The target is a YdhG-like domain-containing protein from a Bacteroidales bacterium: MYNKSKEVDIYINSFDGDVKAKLIEIRELIIENAPLSNECISYQMPTYKGNGPIVYFGGFKNHVSLFPTSNGIEAFEEELKEYKHSKGTVQFPVSKPLPIDLIKRIVLFRVKEDLEKGALNCYSKKKKLQ

The starting design is a 63-residue minibinder: SDDERRNFTDEELEAIVRRFMDKLRARGRMTDDRQEAVVDVVVIARDDAMSEQEAERIVFNPQ

Here is the predicted structure of the unmutated complex.
Amino acid sequence: MYNKSKEVDIYINSFDGDVKAKLIEIRELIIENAPLSNECISYQMPTYKGNGPIVYFGGFKNHVSLFPTSNGIEAFEEELKEYKHSKGTVQFPVSKPLPIDLIKRIVLFRVKEDLEKGALNCYSKKKKLQ
Amino acid sequence: SDDERRNFTDEELEAIVRRFMDKLRARGRMTDDRQEAVVDVVVIARDDAMSEQEAERIVFNPQ
């Protein structure tokens, strides 16, 4: 059972209209595809952490943004060409449907990277305890 | 120093975000583009070595 953050509830409820609807949608997509993550606020943004940060998202006047790290942007560069993006951010205009399948694949990619990093950290922790 | 490229810790990144957001608000320059740039710089800086001067440039002189 997923523990939704009250602080993220407050963040989303500070928006209205189409932006709020899109924020709710992207939150559910992330939770569905990162169900073992911990939802919180970092850097004044909704944040999803496993062994480290997986993704962040945020709302703005005319778009919602996903922050899937530079690796996430780089891995999906070709498909992100139709969206405004930077080294660490992709923007999804509220005037268009969210690209559900693309967002799902980005989140799953980041979950996989986080699990690989966590395997190293878990091994290191076990070694120290011995 | 501000010129040294390095990997920031989580604590350092939270401090940078607070400082940049506070500076933007105090100057009346907080916009959606600037707020988004602050988060973008954090995302970049977690994975890539960066100097504080580079981070400030990204936020205060976005392309």
């Amino acid at each position: 059972m997923y523990n939704k953050s009250k602080e993220v509830d407050i963040y989303i409820n500070s928006f209205d209209g189409d932006v709020k609807a899109k924020l709710i949608e992207i939150r559910e997509l992330i939770i569905e595809n990162a169900p073992l993550s911990n939802e919180c606020i970092s850097y004044q943004m909704p944040t999803y952490k496993g062994n480290g940060p997986i993704v962040y998202f945020g709302g703005f006047k005319n778009h919602v943004s996903l922050f899937p790290t530079s690796n996430g942007i780089e891995a999906f560069e070709e498909e992100l060409k139709e969206y405004k993006h930077s080294k660490g951010t992709v923007q999804f205009p509220v005037s268009k449907p969210l690209p559900i399948d693309l967002i799902k694949r980005i989140v799953l990619f980041r979950v996989k990277e986080d699990l690989e990093k966590g395997a190293l950290n878990c091994y290191s922790k076990k070694k120290k305890l011995q | 120093s501000d010129d040294e490229r390095r990997n920031f810790t989580d604590e350092e990144l939270e401090a940078i975000v607070r400082r940049f957001m506070d500076k933007l608000r105090a100057r009346g320059r907080m916009t959606d583009d600037r707020q988004e740039a602050v988060v973008d710089v954090v995302v970049i800086a977690r994975d890539d070595a960066m100097s504080e001067q580079e981070a400030e440039r990204i936020v205060f002189n976005p392309q």

The site spans the target's strands, including M45, H63, S65, F67 and Q91, and nearby loops carrying Y43, Q44, F60 and the stretch from S86 to T89. The binder lays its second helix across this surface, while its first helix sits against target Y43 and Q44. All structures and outcomes here are computed predictions, not measurements. Each mutant is compared with its parent, the best design up to that point.

## V42I

Problem: The mutation is V to I at position 42, in the binder's second helix, where valine rests against target Y43. How does predicted binding shift, if at all?

Solution: It shifts downward, so valine stays. Isoleucine still meets Y43, and binder D47 gains a hydrogen bond to target S70. However, binder E36 and D40 lose contacts with target T89, and binder D48 loses its salt bridge to target K87. The extra bulk may nudge the helix out of place.

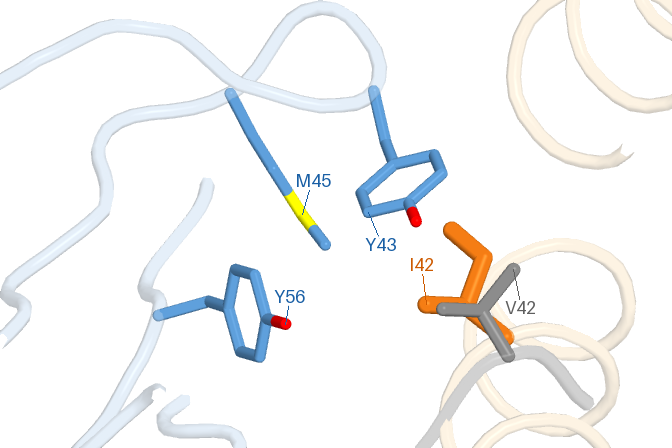
V42I beside target Y43, M45 and Y56, with the old side chain in gray, the new one in orange and target residues in blue. The close-ups each come from a single predicted structure, whose polar contacts are dashed; the description keeps to bonds found in a majority of the models.

## Q35N

Problem: Binder Q35, in the second helix, lies against target F60. Does Q to N at position 35 make a worse binder than the parent?

Solution: Yes, it is predicted to be worse, and glutamine stays. Asparagine hardly reaches F60, and binder D40 loses its hydrogen bond to the target's T89 backbone, although binder D47 gains one to target S70. Both side chains end in an amide, so length is probably what matters.

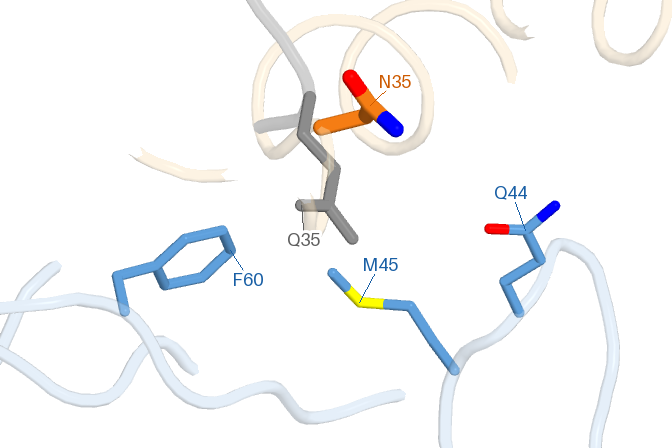
Q35N with target Q44, M45 and F60.

## D40F

Problem: Binder D40, in the second helix, hydrogen bonds to target S86 and T89 and to the backbone of G88 and T89. How is binding affected by D to F at position 40?

Solution: Negatively, in the model, so aspartate is kept. Phenylalanine leans on S86 but makes none of those bonds. Binder R46 gains a hydrogen bond to target Y43, while binder E36 loses its packing against target Q91. This loop likely prefers a small carboxylate that can accept bonds from its hydroxyls and backbone amides.

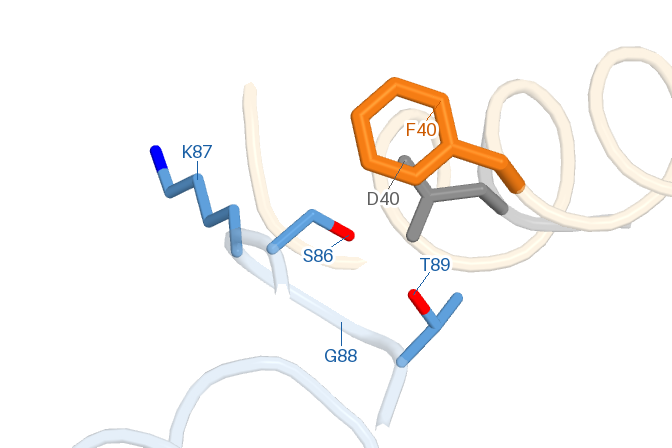
D40F with target S86, K87, G88 and T89.

## V42L

Problem: V to L at position 42 replaces the binder valine that touches target Y43. Would dropping this mutant mean missing a better binder?

Solution: No, predicted binding declines, and the parent stands. Leucine keeps the Y43 contact, binder R46 gains hydrogen bonds to target Y43 and Y56, and binder D47 forms a salt bridge with target K117. Yet binder D40 loses its bond to the target's T89 backbone. As with isoleucine, a larger residue seems to disturb the fit nearby.

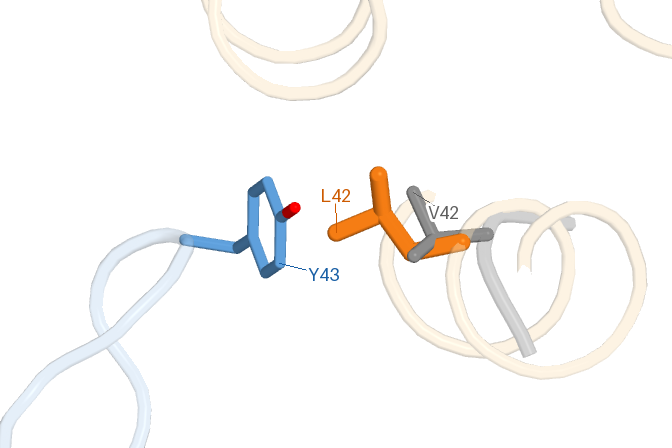
V42L with target Y43.

## E36D

Problem: Binder E36, in the second helix, hydrogen bonds to target H63, S65 and Q91 and nestles against F60, F67, T89 and Q91. Is E to D at position 36 likely to strengthen binding?

Solution: No, it is predicted to weaken binding greatly, so glutamate stays. Aspartate keeps only the bond to Q91. Binder D40 also loses its bonds to target T89, and binder V43 parts from target Y56. The charge is unchanged, which suggests that the shorter side chain cannot carry it to its partners.

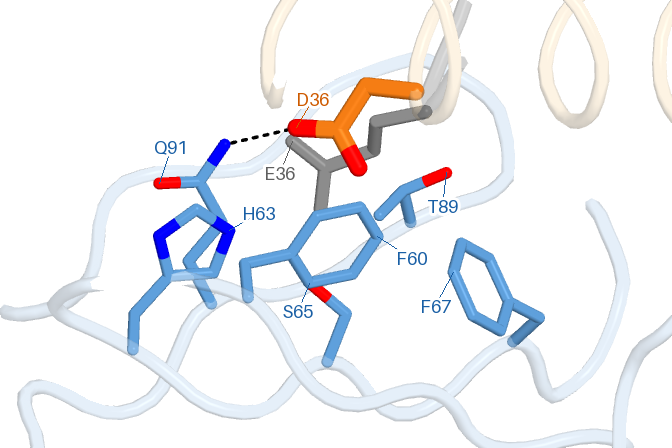
E36D with target F60, H63, S65, F67, T89 and Q91.

## L13M

Problem: Binder L13, in the first helix, sits against target Y43. Which way, if any, does binding move with L to M at position 13?

Solution: Computed binding moves downward, and leucine remains. Methionine touches Y43 too, and nothing else changes at the interface, so the contacts do not explain the decline.

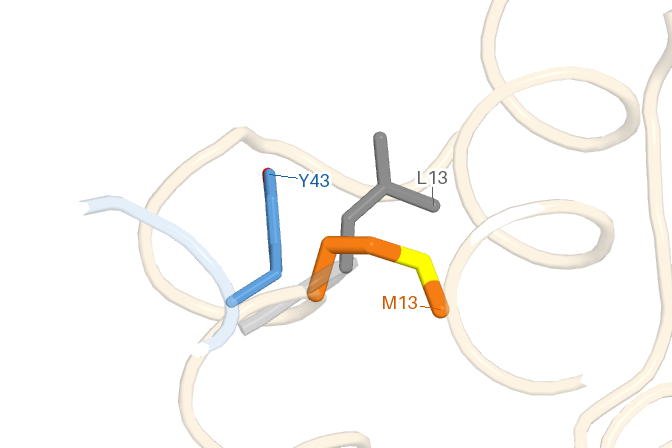
L13M with target Y43.

## E36I

Problem: E to I at position 36 puts a hydrophobic side chain where the binder's glutamate bonds to target H63, S65 and Q91. Is this mutant worse at binding than the parent?

Solution: Yes, the prediction is worse, and glutamate is retained. Isoleucine touches only target F60. Binder D40 loses its bonds to target T89, while binder D47 gains one to target S70. Together with the aspartate mutant, this suggests that the position needs both reach and a polar tip.

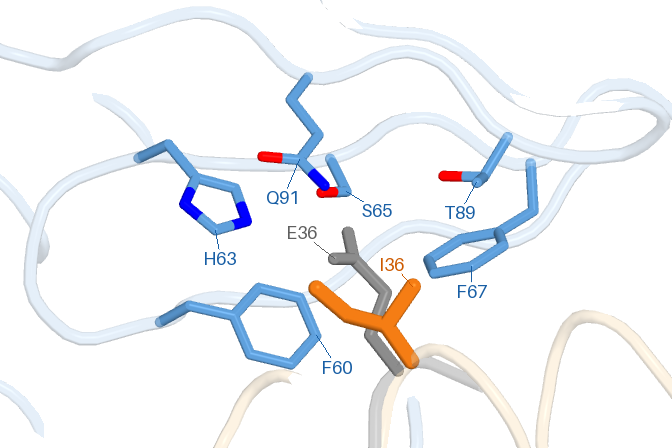
E36I with target F60, H63, S65, F67, T89 and Q91.

## D10W

Problem: Binder D10, in the first helix, only grazes target Y43. How does D to W at position 10 affect binding?

Solution: The predicted effect is negative, so aspartate stays. Tryptophan engages Y43 no better, and binder L13, Q35 and V43 lose their packing against target Y43, F60 and F67, respectively. New hydrogen bonds join binder Q35 to target Q44 and binder D47 to target T69, but binder R5 approaches the like charge of target K87. The large ring may shift how the whole binder sits.

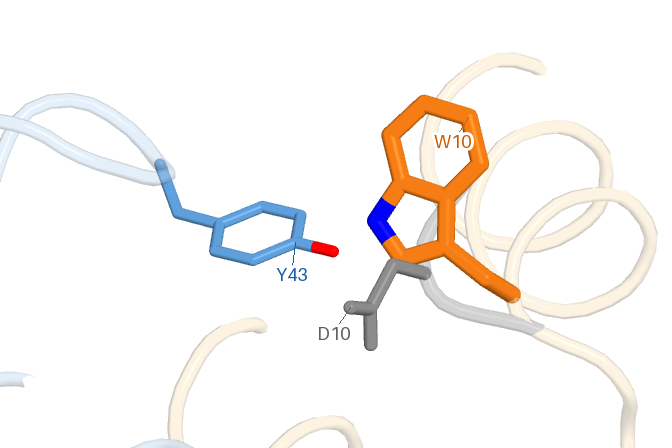
D10W with target Y43.

## I44A

Problem: Binder I44, in the second helix, rests on target K87. Would passing over I to A at position 44 mean missing a better binder?

Solution: No, modelled binding declines, and isoleucine is kept. Alanine makes no lasting contact with the target. Lysine has a long hydrocarbon stem below its charge, and alanine is probably too small to cover it.

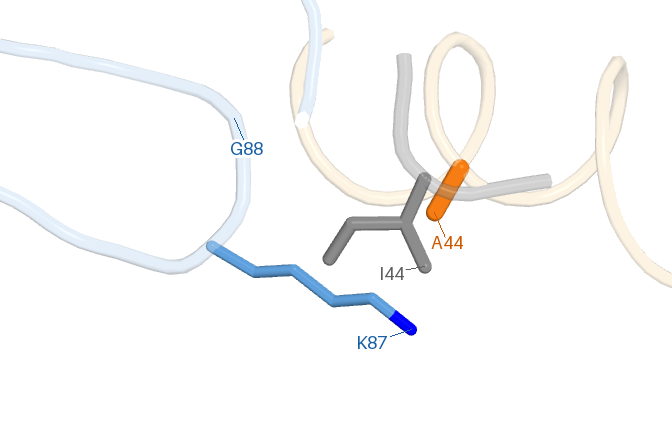
I44A with target K87 and G88.

## V39H

Problem: Binder V39, in the second helix, contacts target M45 and F67. Is V to H at position 39 likely to strengthen binding?

Solution: Yes, binding is predicted to improve, and this mutant becomes the parent. Histidine keeps those contacts, reaches target Q44 and hydrogen bonds to the backbone of target Y43. Binder D10 also gains a bond to Y43. The benefit plausibly comes from satisfying a backbone group without giving up the hydrophobic packing beside it.

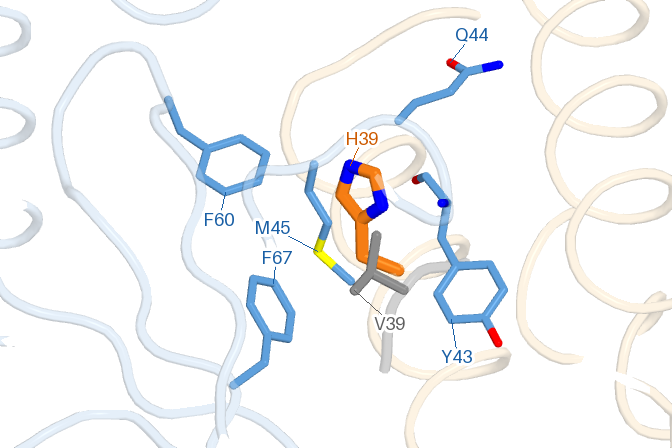
V39H with target Y43, Q44, M45, F60 and F67.

## H39Q

Problem: Binder H39 now bonds to the target's Y43 backbone and touches its Q44, M45 and F67. How does binding shift, if at all, with H to Q at position 39?

Solution: Predicted binding shifts upward, so Q39 is carried forward. Glutamine preserves the backbone bond and the packing against M45 and F67. The Q44 contact and binder D10's bond to Y43 disappear, so neither seems essential. A flexible amide may make the backbone bond more comfortably, though the contacts alone do not explain the gain.

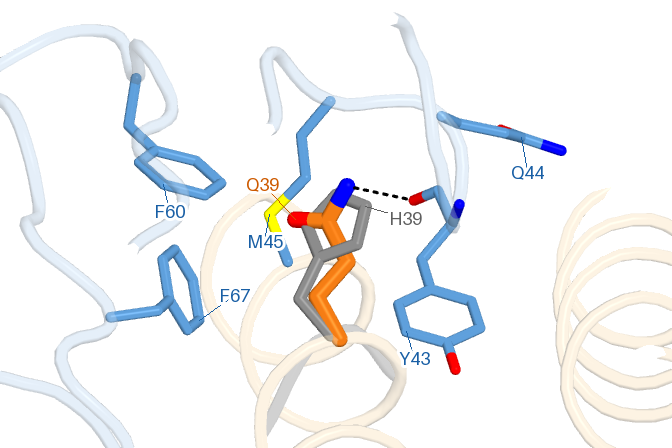
H39Q with target Y43, Q44, M45, F60 and F67.

## M21F

Problem: Binder M21, in the first helix, just brushes target Q44. Does M to F at position 21 bind worse than the parent?

Solution: Yes, it is predicted to bind worse, and methionine stays. Phenylalanine packs against Q44 with no contact lost elsewhere, so the contacts offer no clear cause. Perhaps the rigid ring fits poorly among the binder's own side chains.

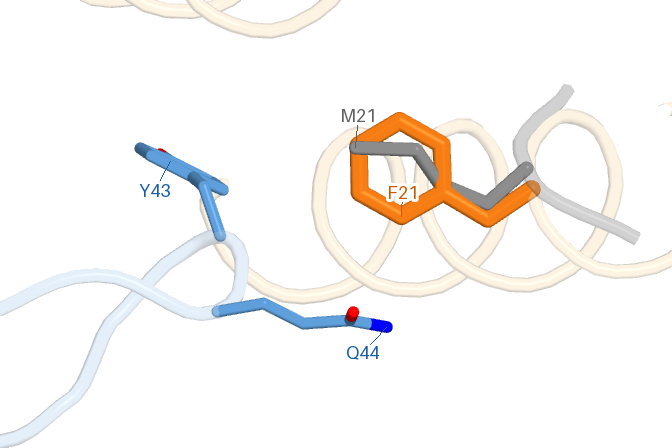
M21F with target Y43 and Q44.

## E14M

Problem: In the parent's first helix, E14 lies against target S42 and Y43 and hydrogen bonds to the Y43 backbone. How is binding affected by E to M at position 14?

Solution: Very negatively, by prediction, so glutamate is kept. Methionine still touches Y43 but gives up S42 and the backbone bond. Binder V17 comes away from target Y43 and Q44, and binder Q39 loses its own bond to the Y43 backbone. Glutamate appears to hold this loop where other binder residues can reach it.

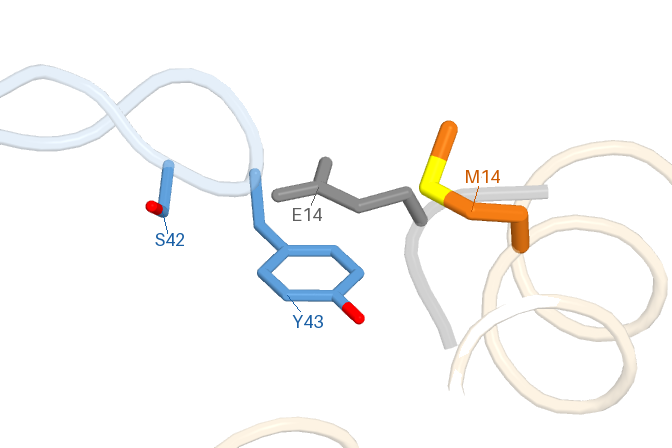
E14M with target S42 and Y43.

## D10E

Problem: D to E at position 10 lengthens a binder side chain that scarcely meets target Y43. Would leaving this mutant out mean missing a better binder?

Solution: No, it is expected to bind about the same, and the parent is unchanged. Glutamate forms a salt bridge with target K49. Such pairs at the rim of an interface compete with water, which may be why this one brings no clear benefit.

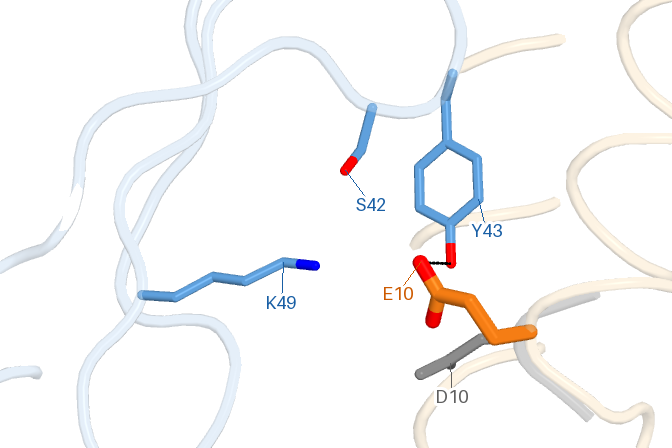
D10E with target S42, Y43 and K49.

## V42P

Problem: V to P at position 42 changes the binder's second helix where valine meets target Y43. Is it likely to strengthen binding?

Solution: No, predicted binding is far weaker, and valine stays. The mutant cannot be placed reliably on the target, so its contacts are unknown. Proline lacks the backbone amide hydrogen that a helix relies on, and it probably distorts the helix carrying most of the interface.

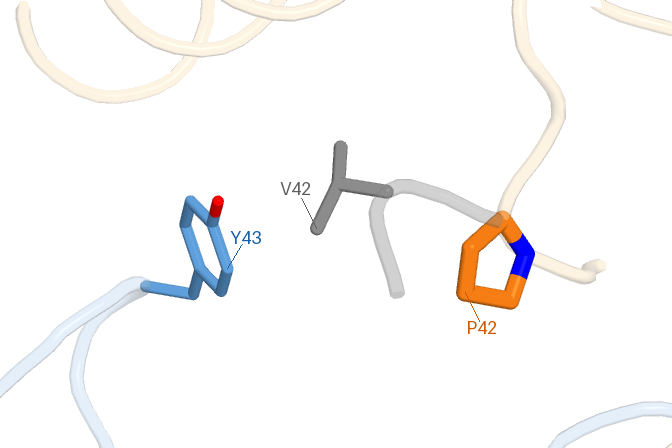
V42P laid onto the parent's pose, with target Y43.

## V42D

Problem: V to D at position 42 swaps the binder's hydrophobic contact with target Y43 for a charged group of similar size. Does binding shift, and which way?

Solution: It shifts sharply downward in the prediction, and the parent stands. Again, no trustworthy binding arrangement emerges. Burying a carboxylate against an aromatic ring is likely costly, and aspartate is also a poor helix former.

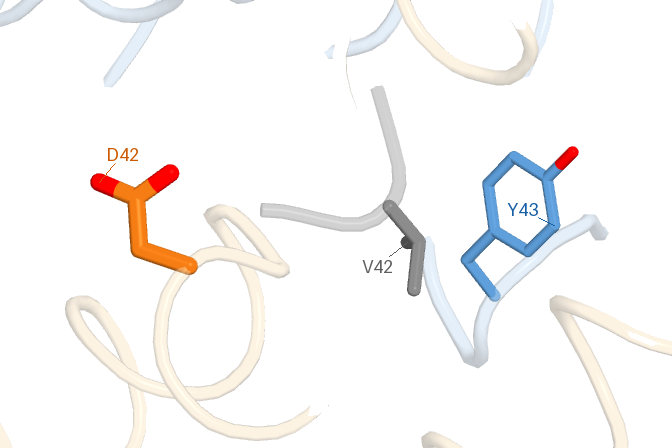
V42D laid onto the parent's pose, with target Y43.

## M21R

Problem: M to R at position 21 replaces the binder methionine that skims target Q44. Is this mutant worse at binding than the parent?

Solution: Yes, it is predicted to be far worse, so methionine remains. Arginine packs against Q44 and hydrogen bonds to it and to the target's Y43 backbone. Meanwhile, binder E14 loses its contact with target S42 and its bond to that backbone, and binder V17 leaves Y43. As with phenylalanine, a bigger residue may crowd this spot, here apparently displacing better interactions than it adds.

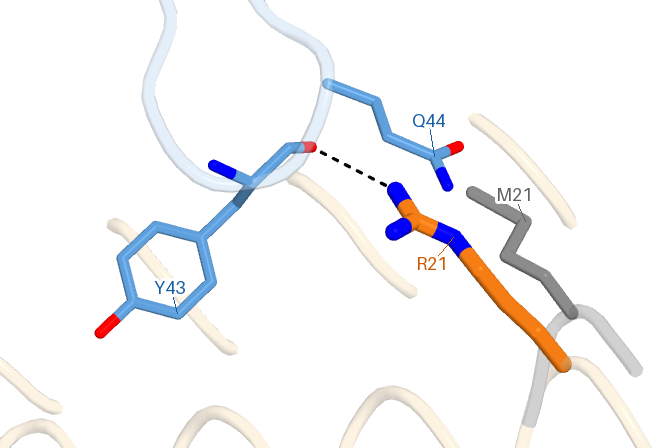
M21R with target Y43 and Q44.

## What this target wants

The best design overall differs from the start only by V to Q at position 39, and is predicted to bind far better: SDDERRNFTDEELEAIVRRFMDKLRARGRMTDDRQEAVQDVVVIARDDAMSEQEAERIVFNPQ

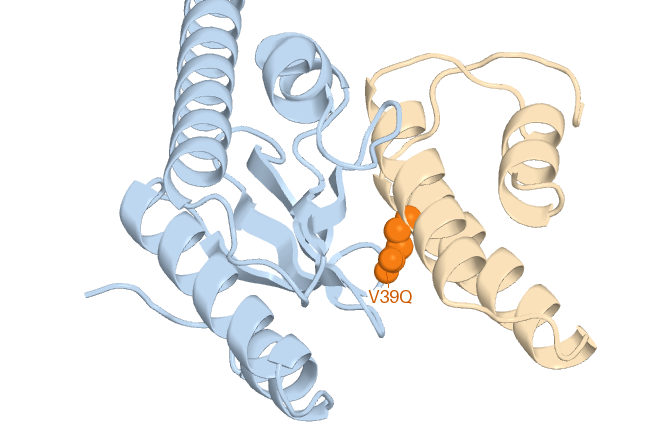
The final complex, with the target in pale blue, the binder in pale orange and the side chain changed by V39Q as orange spheres.

The predictions favor a binder whose second helix combines well-placed polar groups with close packing. Binder position 36 does best with glutamate, long enough to reach target H63, S65 and Q91. Position 40 suits aspartate, which bonds into the target loop from S86 to T89. At position 39, glutamate beats histidine and both beat valine, probably because they bond to the target's Y43 backbone while still covering M45 and F67. Binder Q35 and I44 appear to need their length to reach target F60 and K87.

Around target Y43, the predictions favor glutamate at binder position 14 to hold the backbone, leucine at 13 and a compact valine at 42. Binder V17 also packs there, and binder V43 lies against target Y56, F67 and T69, though neither is varied here.

The modelled results argue against shortening the side chains at binder positions 35, 36 and 44, or trading the carboxylates at 14, 36 and 40 for hydrophobic groups. They also discourage bulky replacements at 10, 21 and 42, and proline or aspartate at 42. New contacts alone are a poor guide: the mutations predicted to help engage the target's backbone while leaving the bonds of binder E36 and D40 in place.